Reshaping an antibody Fv against the hydrogenase maturation factor HypA

The target was HypA from Bacteroidota, a member of a protein family that helps deliver nickel to hydrogenases. The binding site lay along its N-terminal helix, a strand near its C-terminus and neighbouring loops. All structures here were computed, and the effect of each change was inferred from those models rather than measured.

Target sequence: MHELSVVTSIVKIVQQEVDKIKGKSVLELYLEIGKLSGVEMSSFYFVWPQCINGNILSNTKLFVEEPEGKARCAECETEFYIEKSFDSCPNCKSPFKEIIAGRELKIKKIIIK

Starting Fv: VH: QVQLVQSGAEVKKPGSSVKVSCKASGGTLSSSFISWVRQAPGQGLEWMGWILSFLGVTNYAQKFQGRVIITADESSNTAYMELNSLKSEDTAVYYCAKEKSVPDDDDNILYLEPFDIWGQGTMVTVSS VL: DIVLTQTPLSLPVSLGDQASISCRSSQSSSPYGSSNSLHWYLQKPGQSPKLLIYKVSKRASGVPDRFSGSGSGTDFTLKISRVEAEDLGVYFCSQSDPDLPVTFGAGTKLELK

The two are predicted to dock like this:
Amino acid sequence: MHELSVVTSIVKIVQQEVDKIKGKSVLELYLEIGKLSGVEMSSFYFVWPQCINGNILSNTKLFVEEPEGKARCAECETEFYIEKSFDSCPNCKSPFKEIIAGRELKIKKIIIK
Amino acid sequence: QVQLVQSGAEVKKPGSSVKVSCKASGGTLSSSFISWVRQAPGQGLEWMGWILSFLGVTNYAQKFQGRVIITADESSNTAYMELNSLKSEDTAVYYCAKEKSVPDDDDNILYLEPFDIWGQGTMVTVSS
Amino acid sequence: DIVLTQTPLSLPVSLGDQASISCRSSQSSSPYGSSNSLHWYLQKPGQSPKLLIYKVSKRASGVPDRFSGSGSGTDFTLKISRVEAEDLGVYFCSQSDPDLPVTFGAGTKLELK
């Protein structure tokens, strides 16, 4: 399951950061998961409690931002919001575009005790 | 600085098993992916699987599924690779490798980090 | 599994030559990701592989700037602007998508003419 791999990677990275500073626990975790990241958020929230059980994140408050998808048209350079990767430019109808936002899948902040 | 030291060379008969150890010093193994990669004489690199021991997860290449067992002992900071039902084709140098620690960019966290620390390799020879 | 095809398999050079090694993947690792899982390793005779370039174009610690990586999609290139004796050995490309098995190219042997 893709979301299981995502949560596993998050736990791994957080554990590595805690180890670097010899921390004891994680109070808060801030994630940025864009709408075009490929992460299905209902699946993510379903697996999260199961994956954090018994590790560094078991008592952590989770905060998630979900940035919207944004593209720049390859033909006319119009910037526009998109919901799906195949959406066309609203100005010139070109299907060719560069995704400039919405692919985020990163840890923004970790509050460690 | 992390270093990986592997167990010594082994000569095995077909049908037997081998268990190679990989001990880390200068850092812990438990929170990093530890992979096993082999190289037959004169050949390229072949990934066998990884372990992330503090979560109790493993992943094996399909070719080795059912023959390979990757484990770790956190108290001794040592990973192990066991390969069963050995054949002459399993003659190779076996490496353990550790993924690069903590990503140095804030981009996508989905992809595995590359292997920046490798053990010295363990020659396993399978012959009658 | 992602198959990585390296060309050439053998690359004879004189010291001071520019060298170029290609790696083509059987599929793109992420249509929307900003990260790439394509890496390069150098294995000198009798030694373990060493990380050279990671995530397409980032140089590992201590790797001189005569090494550069580039590419996108399925086509990737490692270049050496001026080959030195210490650069001789076998170069492997590798991909490390967390949802797929790790794979390596067959290797390119950089050797003196």

Numbering runs sequentially along each chain rather than following an antibody scheme. Antibody residues are labelled VH or VL, and all others belong to HypA. Each mutant was built on the best design so far, called the working design, and compared with it.

Under the VH I109T change, interaction with HypA was predicted to be disfavoured. VH Ile109, in CDR-H3, had packed against Ile10, Ile13 and Leu105 while its backbone hydrogen-bonded to that of Leu105. The mutant could not be placed on the target with confidence and was set aside. Threonine is smaller and more polar, so it probably suited this hydrophobic patch between helix and strand poorly.

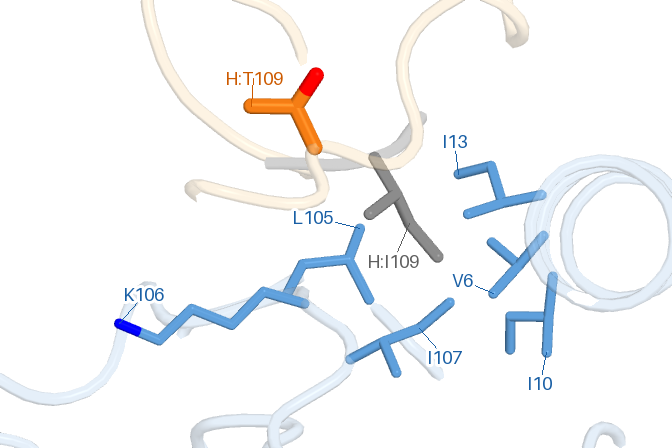
VH I109T near HypA Ile10, Ile13 and Leu105, with the old side chain in gray, the new one in orange and target residues in blue. These views use one predicted model apiece and draw its polar contacts as dashes; the text goes by what most predictions agree on, which may be fewer bonds.

With VH T28R and VH I109L, the Fv appeared in the model to bind less tightly. VH Thr28, in CDR-H1, had made no consistent contact, and again no reliable complex emerged. Leucine is as hydrophobic as isoleucine but branches differently, so position 109 may demand a particular shape, although the arginine could also have been responsible. Neither change was kept.

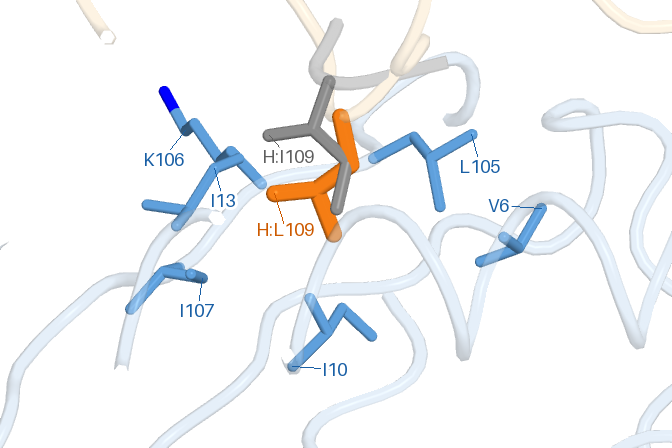
VH I109L beside HypA Ile10, Ile13 and Leu105.

Engineered into the working design, VH D106T and VL D99A were predicted to loosen binding, and were dropped. VH Asp106 had no regular partner, whereas VL Asp99, in CDR-L3, had hydrogen-bonded to His2 and Ser5 at the start of the helix. An alanine side chain cannot make such bonds, which makes it the likelier cause, but the mutant's position on HypA was too uncertain to show this.

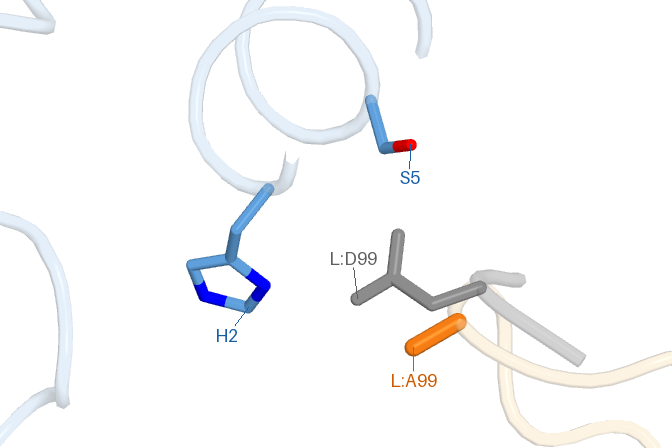
VL D99A near HypA His2 and Ser5, with the mutant laid onto the earlier design's pose.

After VH V102I and VL G33F, the computed affinity was lower. VH Val102, in CDR-H3, had rested against Gln16 and Lys20, with a backbone hydrogen bond to Gln16, and VL Gly33, in CDR-L1, had only grazed Arg103. Both changes added bulk and may have crowded the interface, though no dependable model was available to tell them apart. The starting Fv remained the working design.

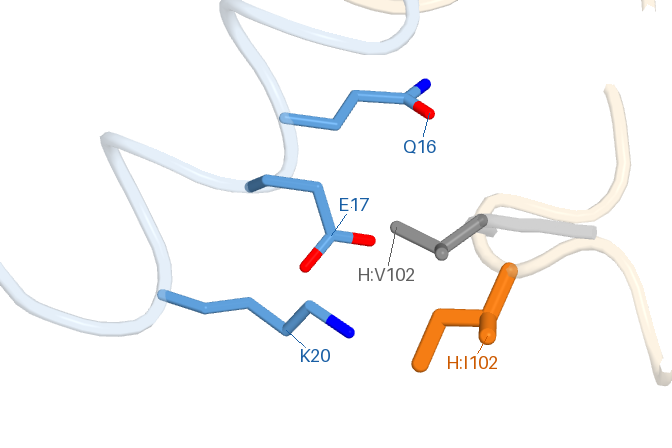
VH V102I beside HypA Gln16, Glu17 and Lys20.

Under VH S32Y and VL S34G, the predicted interaction was favoured, and this mutant became the working design. VH Ser32, in CDR-H1, had scarcely reached Gln16, but the tyrosine packed against it. VL position 34 made no lasting contact either way, and VH Leu55 lost its packing on Thr8. An aromatic ring covering the glutamine is a plausible source of the gain, although glycine may also have helped by freeing CDR-L1.

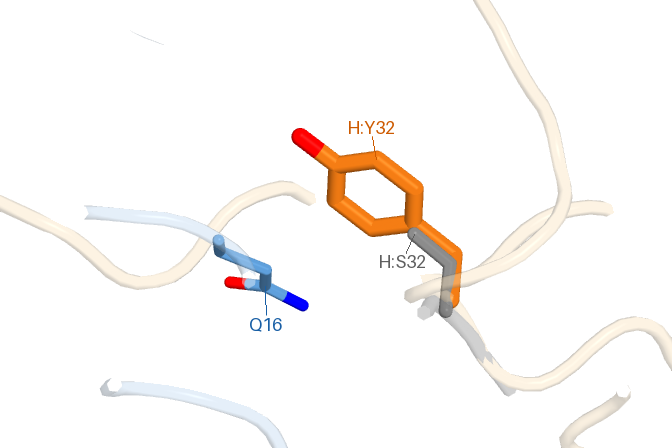
VH S32Y next to HypA Gln16.

With VH L110I, the Fv was modelled as binding more tightly, and the change was carried forward. VH Leu110 had packed on His2 and Leu105, yet the isoleucine merely brushed Ser9, so its own contacts did not explain the gain. Elsewhere, VH Asn108 gained packing on Lys106, VH Tyr111 packed on Thr8, and VH Ser31 hydrogen-bonded to Asp19. Other contacts lapsed, including that of VH Ile109 with Ile10. The β-branched residue may have worked indirectly, by resettling CDR-H3.

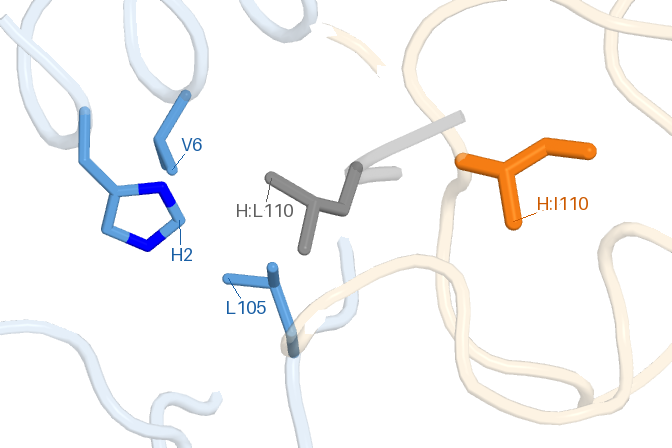
VH L110I with HypA His2, Val6 and Leu105.

Introducing VH F54E and VH V102T was expected to weaken binding, and the mutant was discarded. VH Phe54, in CDR-H2, had lain across Val11, Lys12 and Gln15, while the glutamate touched only Gln15. The threonine kept the valine's packing on Ile13 and added hydrogen bonds to Gln16. Those bonds may not have offset the cost of placing a charge beside hydrophobic Val11, but neither change was tested alone.

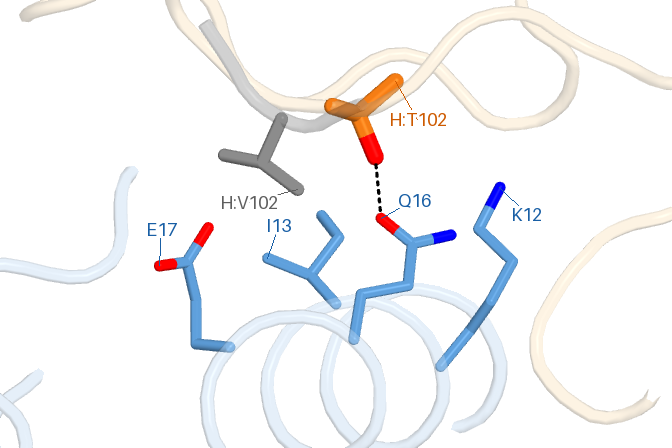
VH V102T among HypA Lys12, Ile13, Gln16 and Glu17.

After VH Y111F and VL S30Q, the predicted affinity was higher, and both joined the working design. Like the tyrosine, VH Phe111 packed on Ser5 and Thr8 and hydrogen-bonded through its backbone to Lys12, so the hydroxyl seemed dispensable. VL position 30 stayed clear of HypA. Nearby, VL Gly33 gained a backbone-to-backbone hydrogen bond with Ser37, while VL Tyr32 lost a bond to the Ser5 backbone. A shift in CDR-L1 may therefore have contributed.

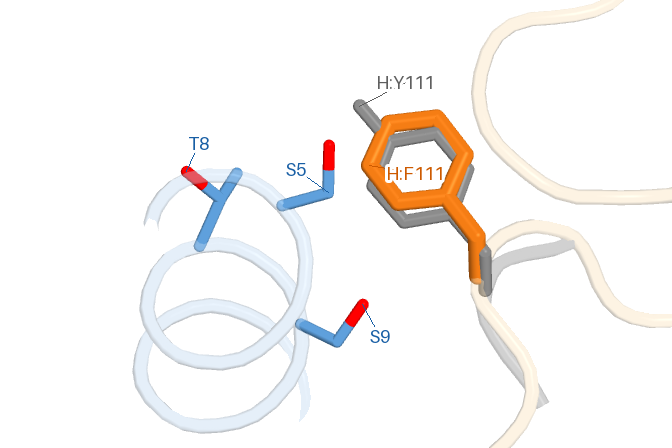
VH Y111F alongside HypA Ser5, Thr8 and Ser9.

Under VH L112D and VL P98L, the computed interaction was strongly disfavoured, and the pair was rejected. VL Leu98 packed on His2 and Ser5, where the proline had made no stable contact. VH position 112 did not engage HypA in either form. Although VL Tyr32 gained packing on Gly38 and Val39, VH Phe111 lost its backbone bond to Lys12 and VH Asn108 left Glu104. The aspartate may have unsettled CDR-H3 by replacing a hydrophobic residue that supported the loop.

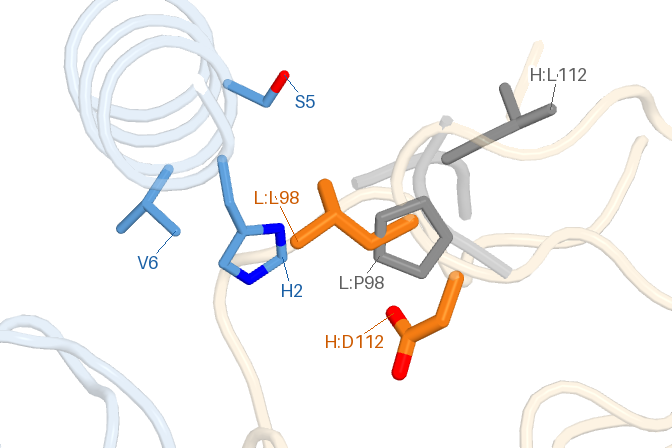
VL P98L and VH L112D, shown with HypA His2, Ser5 and Val6.

With VH V102R and VL P98L, the Fv was predicted to bind more tightly, and this became the working design. VL Leu98 again packed on His2 and Ser5, which pointed to VH L112D as the problem in the previous mutant. VH Arg102 kept the valine's packing on Ile13 but not on Gln16. Further along CDR-H3, VH Asp104 formed a salt bridge with Lys20 and VH Asp107 with Lys106, while VH Asn108 lost contact with Arg103 and Glu104. The charge pairing and the leucine's packing could each have contributed.

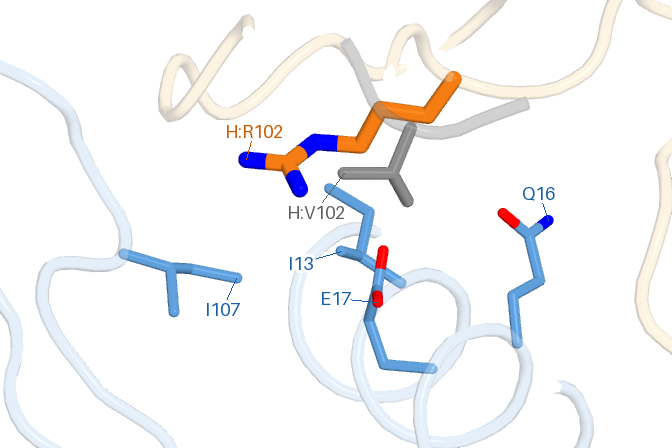
VH V102R among HypA Ile13, Gln16, Glu17 and Ile107.

Built into the working design, VH F33D and VL G33D greatly loosened the modelled binding and were not retained. VH Phe33, in CDR-H1, had packed on Lys12, and the aspartate formed a salt bridge with it instead. VL Asp33 lacked the glycine's backbone bond to Ser37 and just skimmed Arg103. VH Asp107 also lost a salt bridge with Lys108, and VH Phe111 its packing on Ser5. Lysine has a long hydrocarbon stem, and covering it may matter more than adding a countercharge. Alternatively, CDR-L1 may need glycine here, since the earlier mutant with phenylalanine at this position also fared worse.

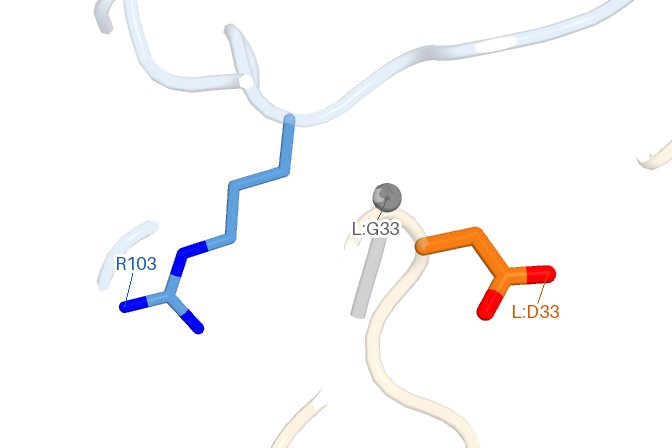
VL G33D near HypA Arg103, with the old binder laid onto the new pose.

After VH L29I and VH E113D, the affinity was computed to be lower, so the working design stood. Neither original residue had held on to HypA, and of the replacements only VH Asp113 came marginally into contact, with Lys12. VH Ser31 regained a hydrogen bond to Asp19, but VH Asp107 lost its salt bridges with Lys106 and Lys108. These conservative changes may have shifted the loops enough to disturb that pairing.

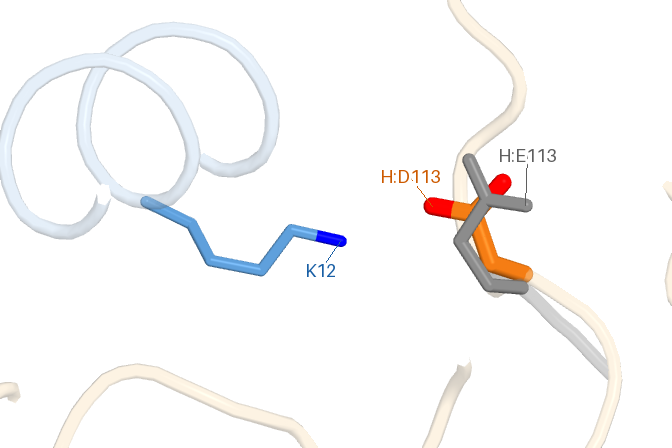
VH E113D near HypA Lys12.

Under VH S31T and VL L98I, the predicted interaction was essentially unaffected, and the changes were not adopted. VH Thr31 bonded to Gln16 through its backbone as the serine had, so side-chain identity may matter little for that contact. VL Ile98 packed on Ser5 and Val6 instead of His2 and Ser5, while VL Asp99 took up packing on His2, apparently an even exchange.

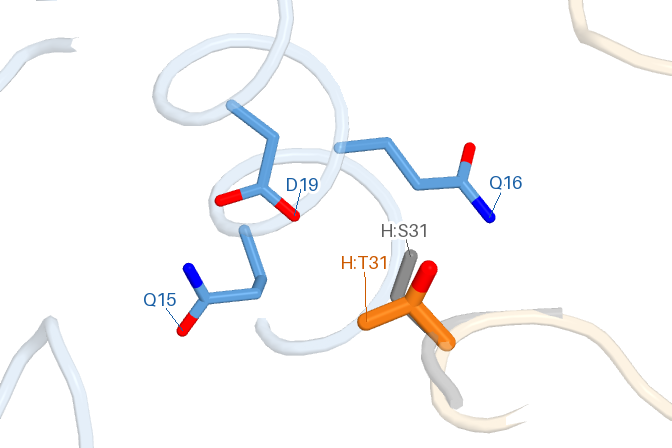
VH S31T with HypA Gln15, Gln16 and Asp19.

With VH F54L, the Fv appeared in the model to bind about as tightly, and the phenylalanine was kept. The leucine retained Gln15 but gave up Val11 and Lys12, while VH Leu55 gained packing on Thr8 and VH Asp104 drew near the like-charged Glu17. The earlier glutamate had lost the same packing, so that mutant's decline more likely reflected its charge or the accompanying VH V102T.

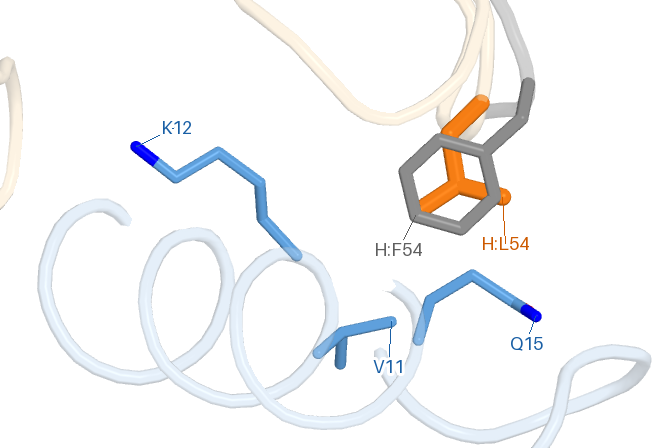
VH F54L beside HypA Val11, Lys12 and Gln15.

The best design overall carried VH S32Y, V102R, L110I and Y111F with VL S30Q, S34G and P98L. It was predicted to bind far better than the starting Fv, and its interface was modelled with confidence.

Final Fv: VH: QVQLVQSGAEVKKPGSSVKVSCKASGGTLSSYFISWVRQAPGQGLEWMGWILSFLGVTNYAQKFQGRVIITADESSNTAYMELNSLKSEDTAVYYCAKEKSRPDDDDNIIFLEPFDIWGQGTMVTVSS VL: DIVLTQTPLSLPVSLGDQASISCRSSQSSQPYGGSNSLHWYLQKPGQSPKLLIYKVSKRASGVPDRFSGSGSGTDFTLKISRVEAEDLGVYFCSQSDLDLPVTFGAGTKLELK

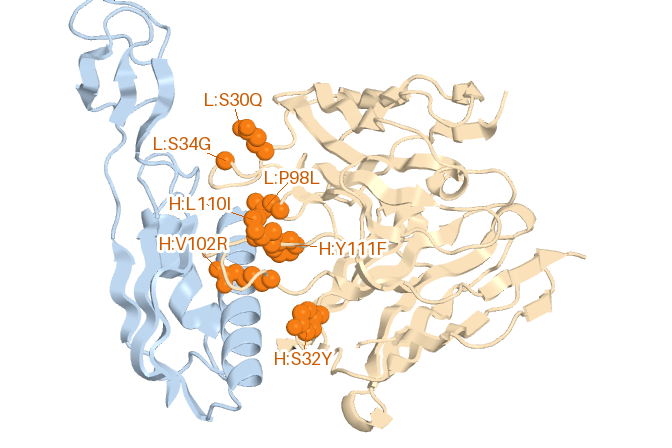
The final complex, with HypA in pale blue, the Fv in pale orange and side chains that differ from the start as orange spheres.

The predictions favoured a CDR-H3 lying along the HypA strand, with isoleucine at VH 109 against Ile10, Leu105 and Ile107, and aspartates at VH 104 and 107 meeting Lys20, Lys106 and Lys108. Isoleucine was preferred to leucine at VH 110, and arginine at VH 102 was accommodated against Ile13. Along the helix, the models favoured aromatic rings at VH 32, 33 and 111, covering Gln16, Lys12 and Ser5, and a hydrophobic residue at VH 54, with VH Glu99 supplying the countercharge for Lys12. The start of the helix suited leucine or isoleucine at VL 98 and a hydrogen-bonding aspartate at VL 99, while VL Tyr32 and Gly33 met the loop from Ser37 to Val39.

The predictions argued against replacing VH Ile109, VL Gly33 or VL Asp99, and against putting acidic residues in place of the hydrophobic ones at VH 33, 54 and 112. Most of these warnings came from paired changes, so they are less certain for any single position.